# Substitutions in a minibinder against a Ruminococcus DUF3006 family protein

The site on this Ruminococcus DUF3006 family protein posed a problem of mixed chemistry: a helix carrying leucines among basic side chains lay beside strands bearing acidic, basic and nonpolar residues. The starting design was a helical minibinder of 77 residues.

Target sequence: MTIIDRFEGKYAVLETENGMKNVLRDMLPEEAREGDVVELKNGAYTINKKAAEKRRRELREKLKKLQKEN

Starting binder sequence: SKLSKKTMLRIVLEAGQEFNRKIAPKGISPRDKKSLKAVMDAARAGRLNEAFAAVDAMTNRGLSIMIEFIGRRIRAQ

The predicted pose of the binder on its target:
């Protein structure tokens, strides 16, 4: 799963299974935003909004569990 | 039994300090920079629920890292 971590000038910083990598912003769809899940298919990145929402929900569930330790 | 509010506040503050020490120098989004300040301000003010809400507002990357840092500290108690 590849997630857009942040934008730095001309680059997007992607979090991948193998660590962080930089790609040119132009390699991403124009509507791409920080936190989007992207997939590289046939040399092009596409956004998976549903996967990003699922990932967010999973992280929020983990955070809620930590908060319950109080 | 469960951790005290005082202990949880210290854990959250220490996690934010580690984030600033280890992660922020390598570059972070403006959203996470702002949210981290809110986390640490709330923790210093004794406002635990507000601190957790600020963590929840981070990007997926920032949120994932803070979960790891907080979780590790909870387990070490």
């Amino acid at each position: 799963m590849t997630i857009i971590d942040r934008f730095e000038g001309k680059y997007a910083v992607l979090e991948t299974e193998n660590g962080m990598k930089n790609v040119l912003r132009d390699m991403l769809p124009e509507e791409a935003r920080e936190g989007d899940v992207v997939e590289l298919k046939n040399g092009a990145y596409t956004i998976n909004k549903k996967a990003a929402e699922k990932r967010r929900r999973e992280l929020r569930e983990k955070l809620k569990k930590l908060q319950k330790e109080n | 039994s469960k951790l005290s509010k005082k202990t949880m506040l210290r854990i959250v503050l220490e996690a934010g300090q580690e984030f600033n020490r280890k992660i922020a120098p390598k570059g972070i989004s403006p959203r996470d920079k702002k949210s981290l300040k809110a986390v640490m301000d709330a923790a210093r003010a004794g406002r635990l629920n507000e601190a957790f809400a600020a963590v929840d507002a981070m990007t997926n990357r920032g949120l994932s890292i803070m979960i790891e840092f907080i979780g590790r500290r909870i387990r070490a108690q």

All structures and changes in binding were computed, and none was measured experimentally. Each step was made on, and compared with, the best design so far, termed the baseline.

## K2R+F52R

K2R+F52R was predicted to diminish binding. Binder Phe52, in helix 3, had rested against target Leu63, Leu66 and Gln67, whereas arginine kept only Gln67, plausibly because a charged group suits leucines poorly. In the binder's N-terminal loop, Arg2 retained target Asn70 but lost Glu69. The starting design remained the baseline.

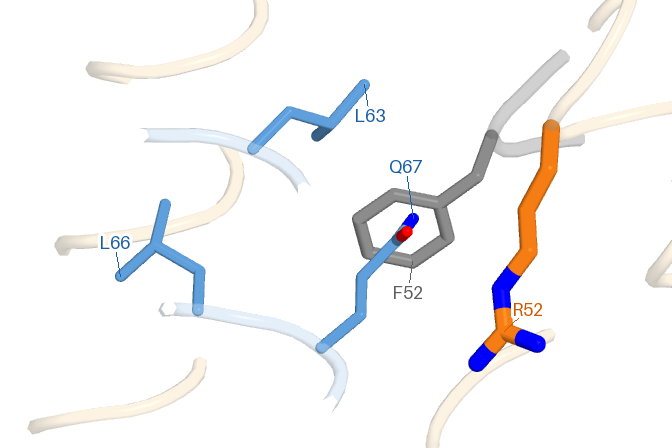
F52R beside target Leu63, Leu66 and Gln67, with the old side chain gray, the new one orange and target residues blue. Only one of the repeated predictions is pictured each time, with dashes for its possible hydrogen bonds; a bond that most other predictions lack is treated as absent in the text.

## P30E+N60L

P30E+N60L was predicted to be beneficial. In binder helix 4, Asn60 had hydrogen-bonded to target Arg56 and touched Leu59; leucine instead settled among target Ile3, Ala52, Arg55 and Arg56. These nonpolar residues and arginine stems may form a hydrophobic niche. In helix 2, binder Pro30 had grazed target Glu34, and glutamate found no lasting partner. Both substitutions were carried forward.

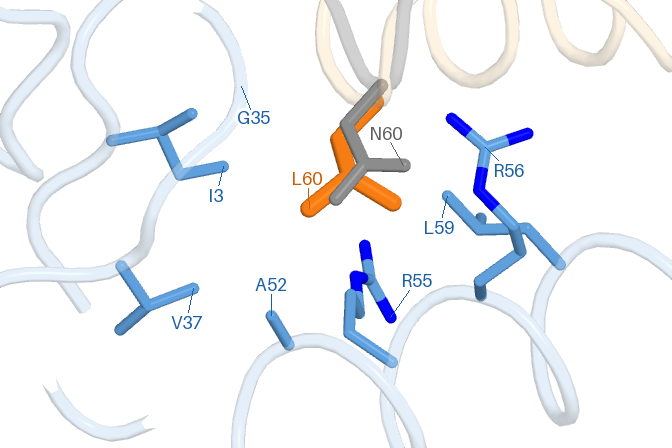
N60L among target Ile3, Ala52, Arg55, Arg56 and Leu59.

## S29H+S64L

The prediction for S29H+S64L was a less stable complex, and neither substitution was kept. Binder loop residue 29 turned a faint contact with target Glu34 into a hydrogen bond, while residue 64 in helix 4 stayed against target Leu59. Elsewhere, binder Arg61 lost its salt bridge to target Asp5, which may have outweighed the new bond.

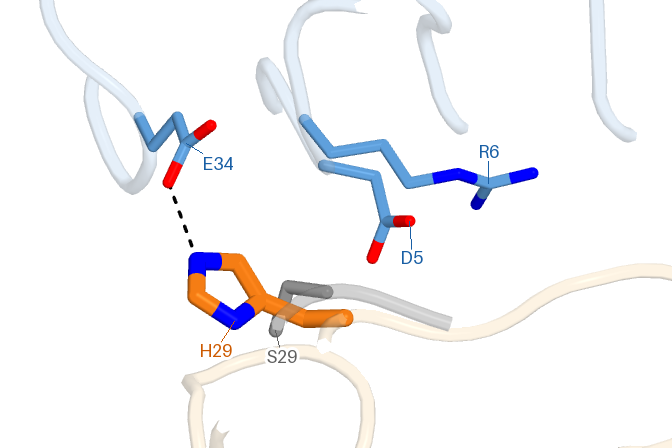
S29H near target Asp5, Arg6 and Glu34.

## R61E+I70V

R61E+I70V, both in helix 4, was predicted to be deleterious and was discarded. Binder Arg61 had formed a salt bridge with target Asp5 and lain against Glu15 and Met20. Glutamate brought negative charge close to both acids, probably repelling them. The shorter binder Val70 still reached target Leu66.

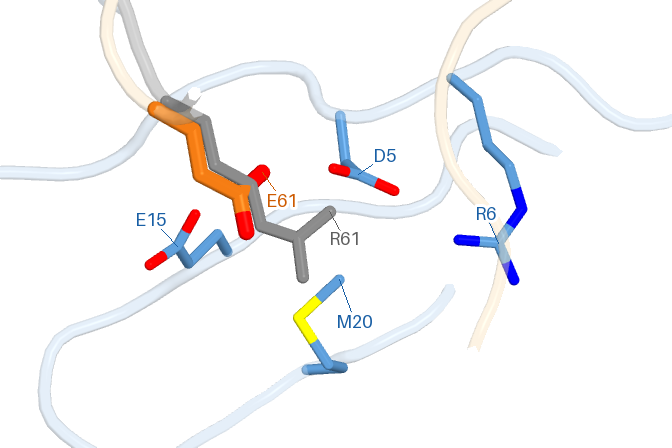
R61E with target Asp5, Arg6, Glu15 and Met20.

## K2R+K26G

K2R+K26G was predicted to boost binding, and both entered the baseline. Binder Arg2 touched target Glu69 as well as Asn70, and the neighboring binder Leu3 regained backbone hydrogen bonds to both. At the end of helix 1, binder Gly26 made a backbone hydrogen bond to target Arg6, which lysine had only brushed. Either change could have been responsible.

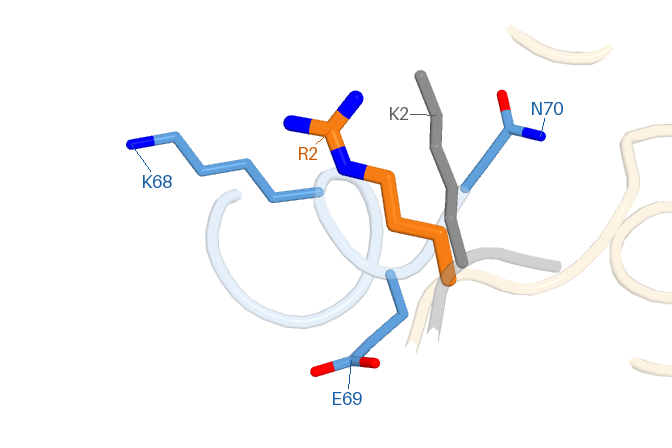
K2R beside target Lys68, Glu69 and Asn70.

## D56Q+T59W

D56Q+T59W was predicted to be severely damaging and was dropped. Binder Asp56, in helix 3, had made a salt bridge to target Arg60 and a backbone hydrogen bond to Arg56. Neutral glutamine touched target Arg60 and Leu63 but made neither bond. Binder Trp59 reached target Glu34 and Gly35, although its bulk may have strained the loop leading into helix 4.

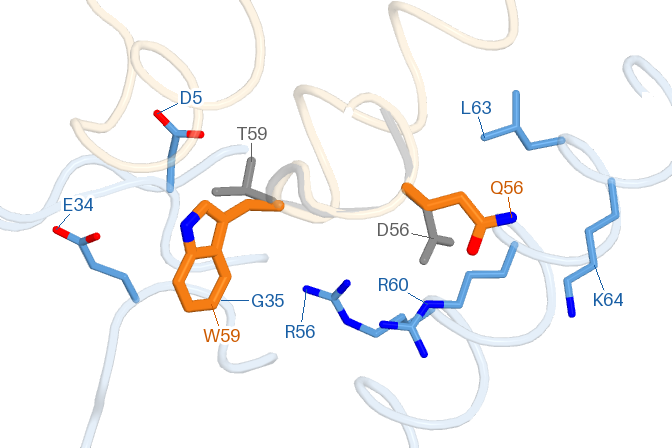
D56Q+T59W with target Glu34, Gly35, Arg56, Arg60 and Leu63.

## R2S+F52H

Predicted binding was greatly diminished by R2S+F52H, so the baseline stood. Binder His52 hydrogen-bonded to target Gln67 but gave up Leu63 and Leu66, suggesting that a smaller, polar ring could not replace phenylalanine. Binder Ser2 exchanged packing against target Glu69 and Asn70 for a backbone hydrogen bond to the latter.

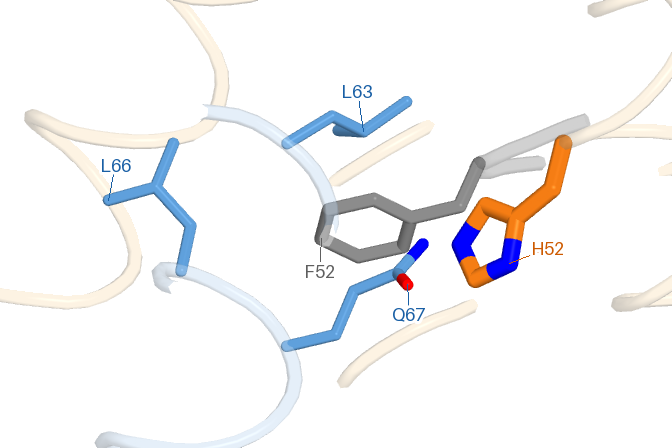
F52H near target Leu63, Leu66 and Gln67.

## N49D+T59S

N49D+T59S was predicted to be advantageous, and both substitutions were retained. Binder Asp49, in helix 3, hydrogen-bonded to target Gln67 as asparagine had. Binder Ser59, like threonine, only skimmed target Asp5 and Arg56. The contacts did not explain the gain.

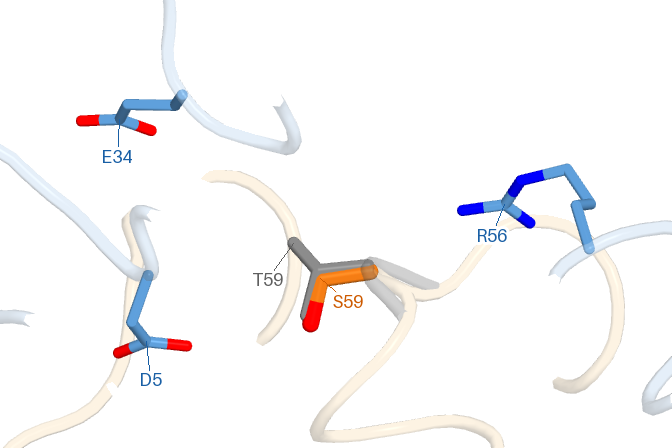
T59S with target Asp5, Glu34 and Arg56.

## G27D+L60Q

G27D+L60Q was predicted to destabilize the complex and was set aside. Binder loop residue 27 traded a backbone hydrogen bond with target Arg6 for a salt bridge, but brought like charge near target Asp5, which lost its pairing with binder Arg61. Binder Gln60 kept target Ile3 and Arg56 and bonded to the Ala52 backbone, yet lost Arg55.

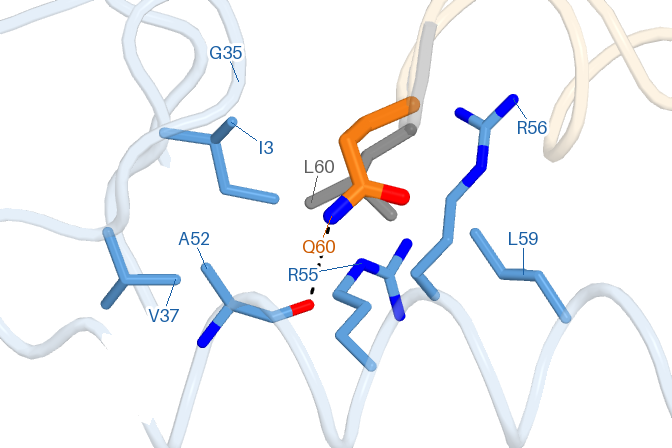
L60Q among target Ile3, Ala52, Arg55 and Arg56.

## R2K+L60N

R2K+L60N, which restored two starting residues, was predicted to be strongly deleterious and was not kept. Binder Lys2 preserved the contacts of arginine. Binder Asn60 recovered its hydrogen bond to target Arg56 but lost the packing against Ile3, Arg55 and Arg56. This implicated position 60, without isolating it.

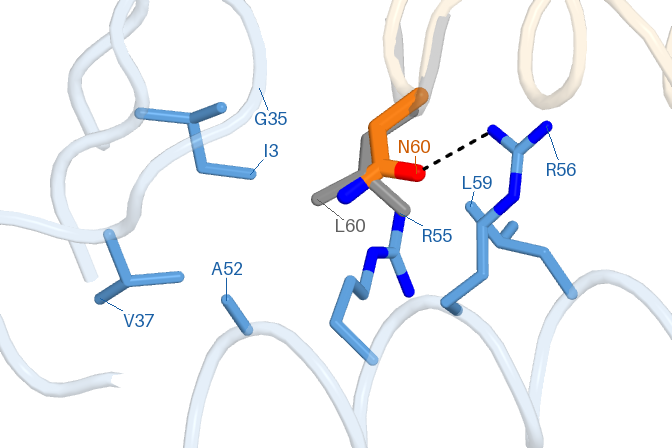
L60N beside target Ile3, Arg55, Arg56 and Leu59.

## L3F+F52N

Marked destabilization was predicted for L3F+F52N, leaving the baseline unchanged. Binder Asn52 hydrogen-bonded to target Gln67 but no longer covered Leu63 or Leu66. In the N-terminal loop, binder Phe3 lost the backbone bonds to target Glu69 and Asn70. Both losses plausibly loosened the hold on the end of the target helix.

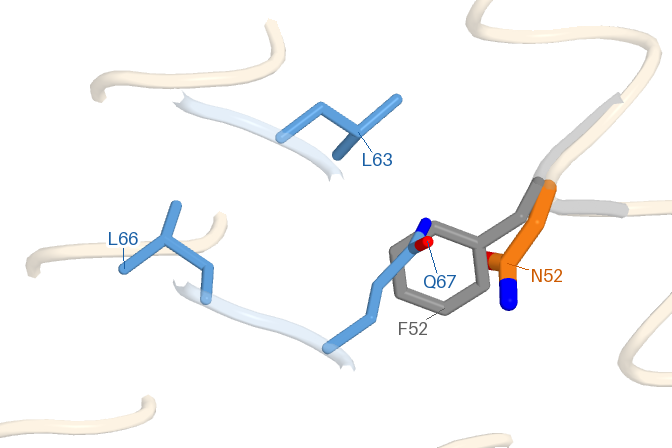
F52N with target Leu63, Leu66 and Gln67.

## R31Q+L60D

R31Q+L60D was predicted to diminish binding sharply and was rejected. Binder Gln31, in helix 2, removed a positive charge near target Arg56, and binder Asp60 formed a salt bridge with that arginine. However, aspartate lost target Ile3 and Arg55, suggesting that better charge pairing could not repay the loss of nonpolar packing.

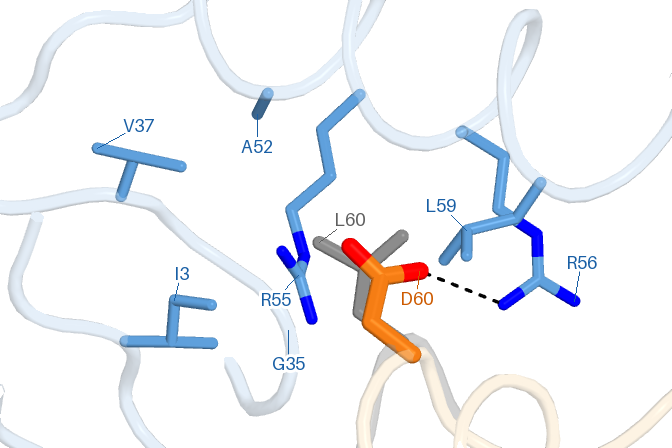
L60D near target Ile3, Arg55, Arg56 and Leu59.

## M58R+L60Y

M58R+L60Y was predicted to be highly damaging, and neither was adopted. Binder residues 58, in the loop, and 56 lost their backbone hydrogen bonds to target Arg56. Binder Tyr60 touched target Ile3 and Leu59 and hydrogen-bonded to Arg55, but also left Arg56. The ring may have been too large, or the added arginine unwelcome beside a basic helix.

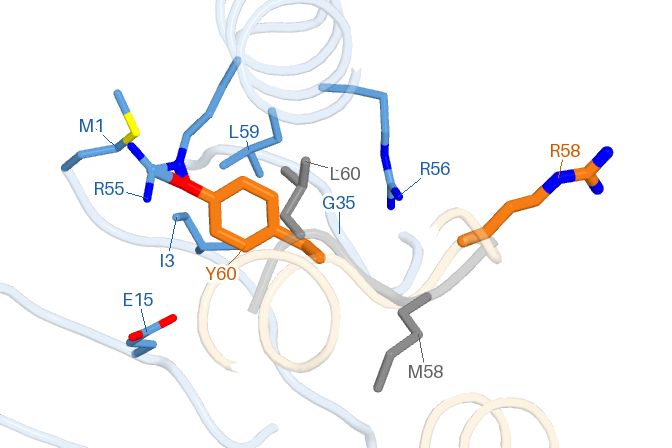
M58R+L60Y with target Ile3, Arg55, Arg56 and Leu59.

## I67M+I74N

With I67M+I74N, the complex was predicted to be greatly destabilized, and the pair was discarded. Along binder helix 4, Met67 kept target Leu59, Lys62 and Leu63 but lost Leu66, while polar Asn74 kept target Leu66 but lost Glu69. The branched isoleucines may have fitted this surface more closely. Binder Leu3 also lost its backbone bonds to the target.

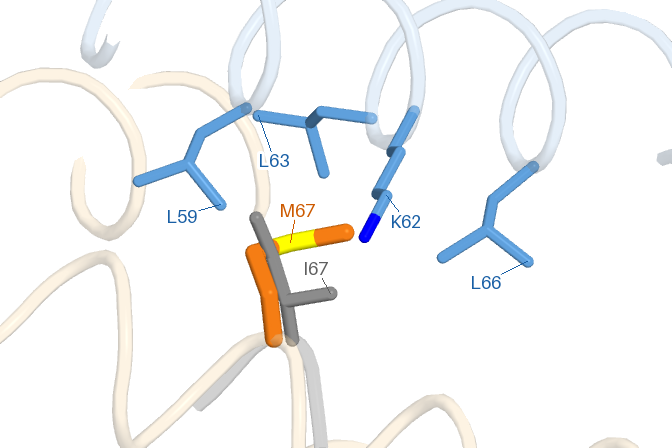
I67M beside target Leu59, Lys62, Leu63 and Leu66.

## S59T+L60T

S59T+L60T was predicted to be very deleterious and went no further. Binder residue 59 remained at the margin of the interface. Binder Thr60 touched target Arg55 and hydrogen-bonded to Arg56 but lost Ile3, probably being too short to reach it.

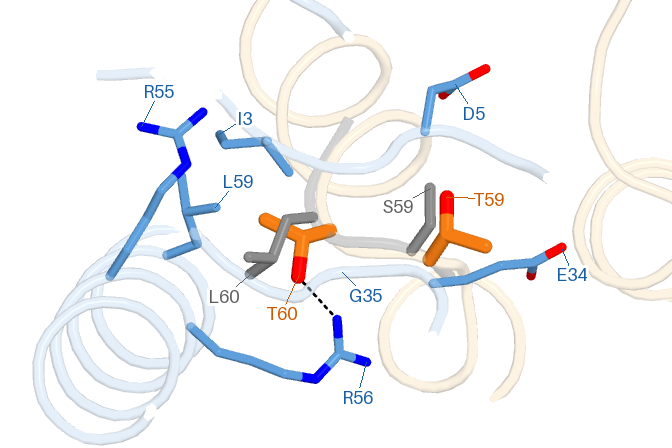
S59T+L60T near target Ile3, Glu34, Arg55 and Arg56.

## G27A+F52I

G27A+F52I was predicted to diminish binding substantially, so the baseline was retained. Binder Ala27 lost the backbone hydrogen bond to target Arg6, which may depend on glycine's flexibility. Binder Ile52 held target Leu63 and Gln67 but missed Leu66, suggesting that reach mattered as well as hydrophobicity.

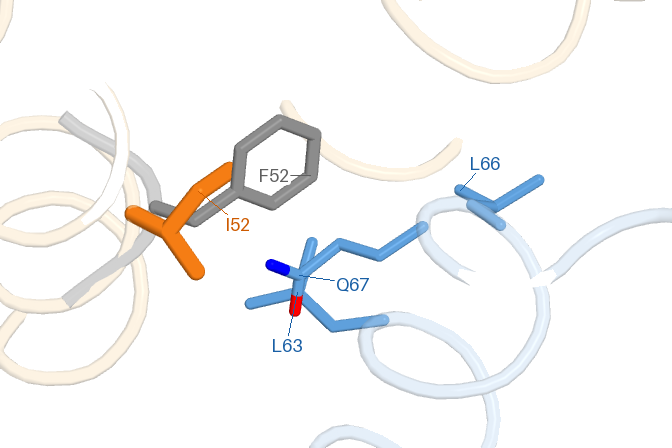
F52I beside target Leu63, Leu66 and Gln67.

## R61G+I67L

The predicted effect of R61G+I67L was severely damaging, and neither was carried forward. Lacking a side chain, binder Gly61 lost the salt bridge to target Asp5 and the contact with Met20. Binder Leu67, branched differently from isoleucine, kept target Leu59 and Leu63 but lost Lys62 and Leu66.

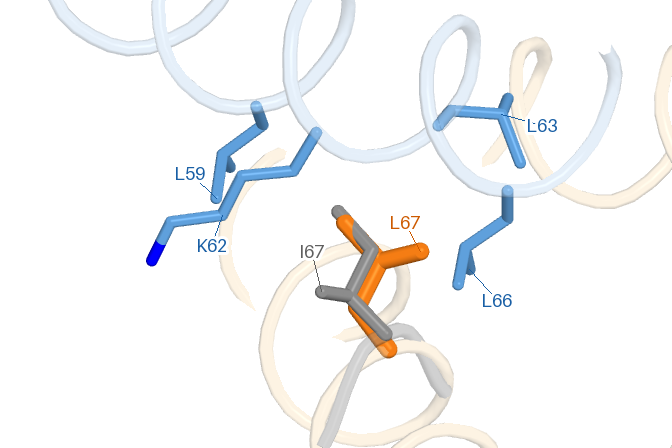
I67L with target Leu59, Lys62, Leu63 and Leu66.

## K2R+K26G+P30E+N49D+T59S+N60L

The best design overall combined these substitutions and was predicted to bind far better than the start, with a confidently modelled interface.

Final binder sequence: SRLSKKTMLRIVLEAGQEFNRKIAPGGISERDKKSLKAVMDAARAGRLDEAFAAVDAMSLRGLSIMIEFIGRRIRAQ

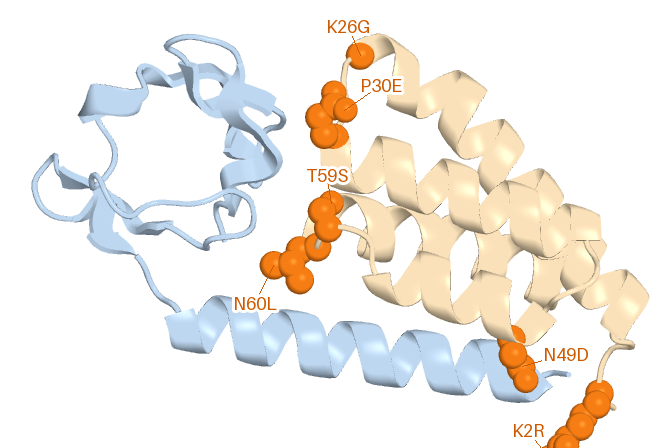
The final complex, with the target pale blue, the binder pale orange and side chains that differ from the start as orange spheres.

Because substitutions came in pairs, the preferences of single positions remain inferences. The predictions favored closely fitted nonpolar side chains along the target helix: binder Phe52 across target Leu63 and Leu66, and binder Ile67 across target Leu59, Lys62, Leu63 and Leu66, flanked by binder Val55, Ile70 and Ile74. Every replacement at binder position 52 or 67 lost its contact with target Leu66. At binder position 60, they favored a medium-sized aliphatic residue, leucine, between target Ile3, Arg55 and Arg56.

Around this core, the predictions favored a positive side chain at binder position 61 for target Asp5, a negative one at binder position 56 for target Arg60, and binder Gly27 offering its backbone to target Arg6. They disfavored designs that broke those salt bridges, or that placed polar, charged or differently shaped residues in the core, even where a new hydrogen bond or salt bridge formed.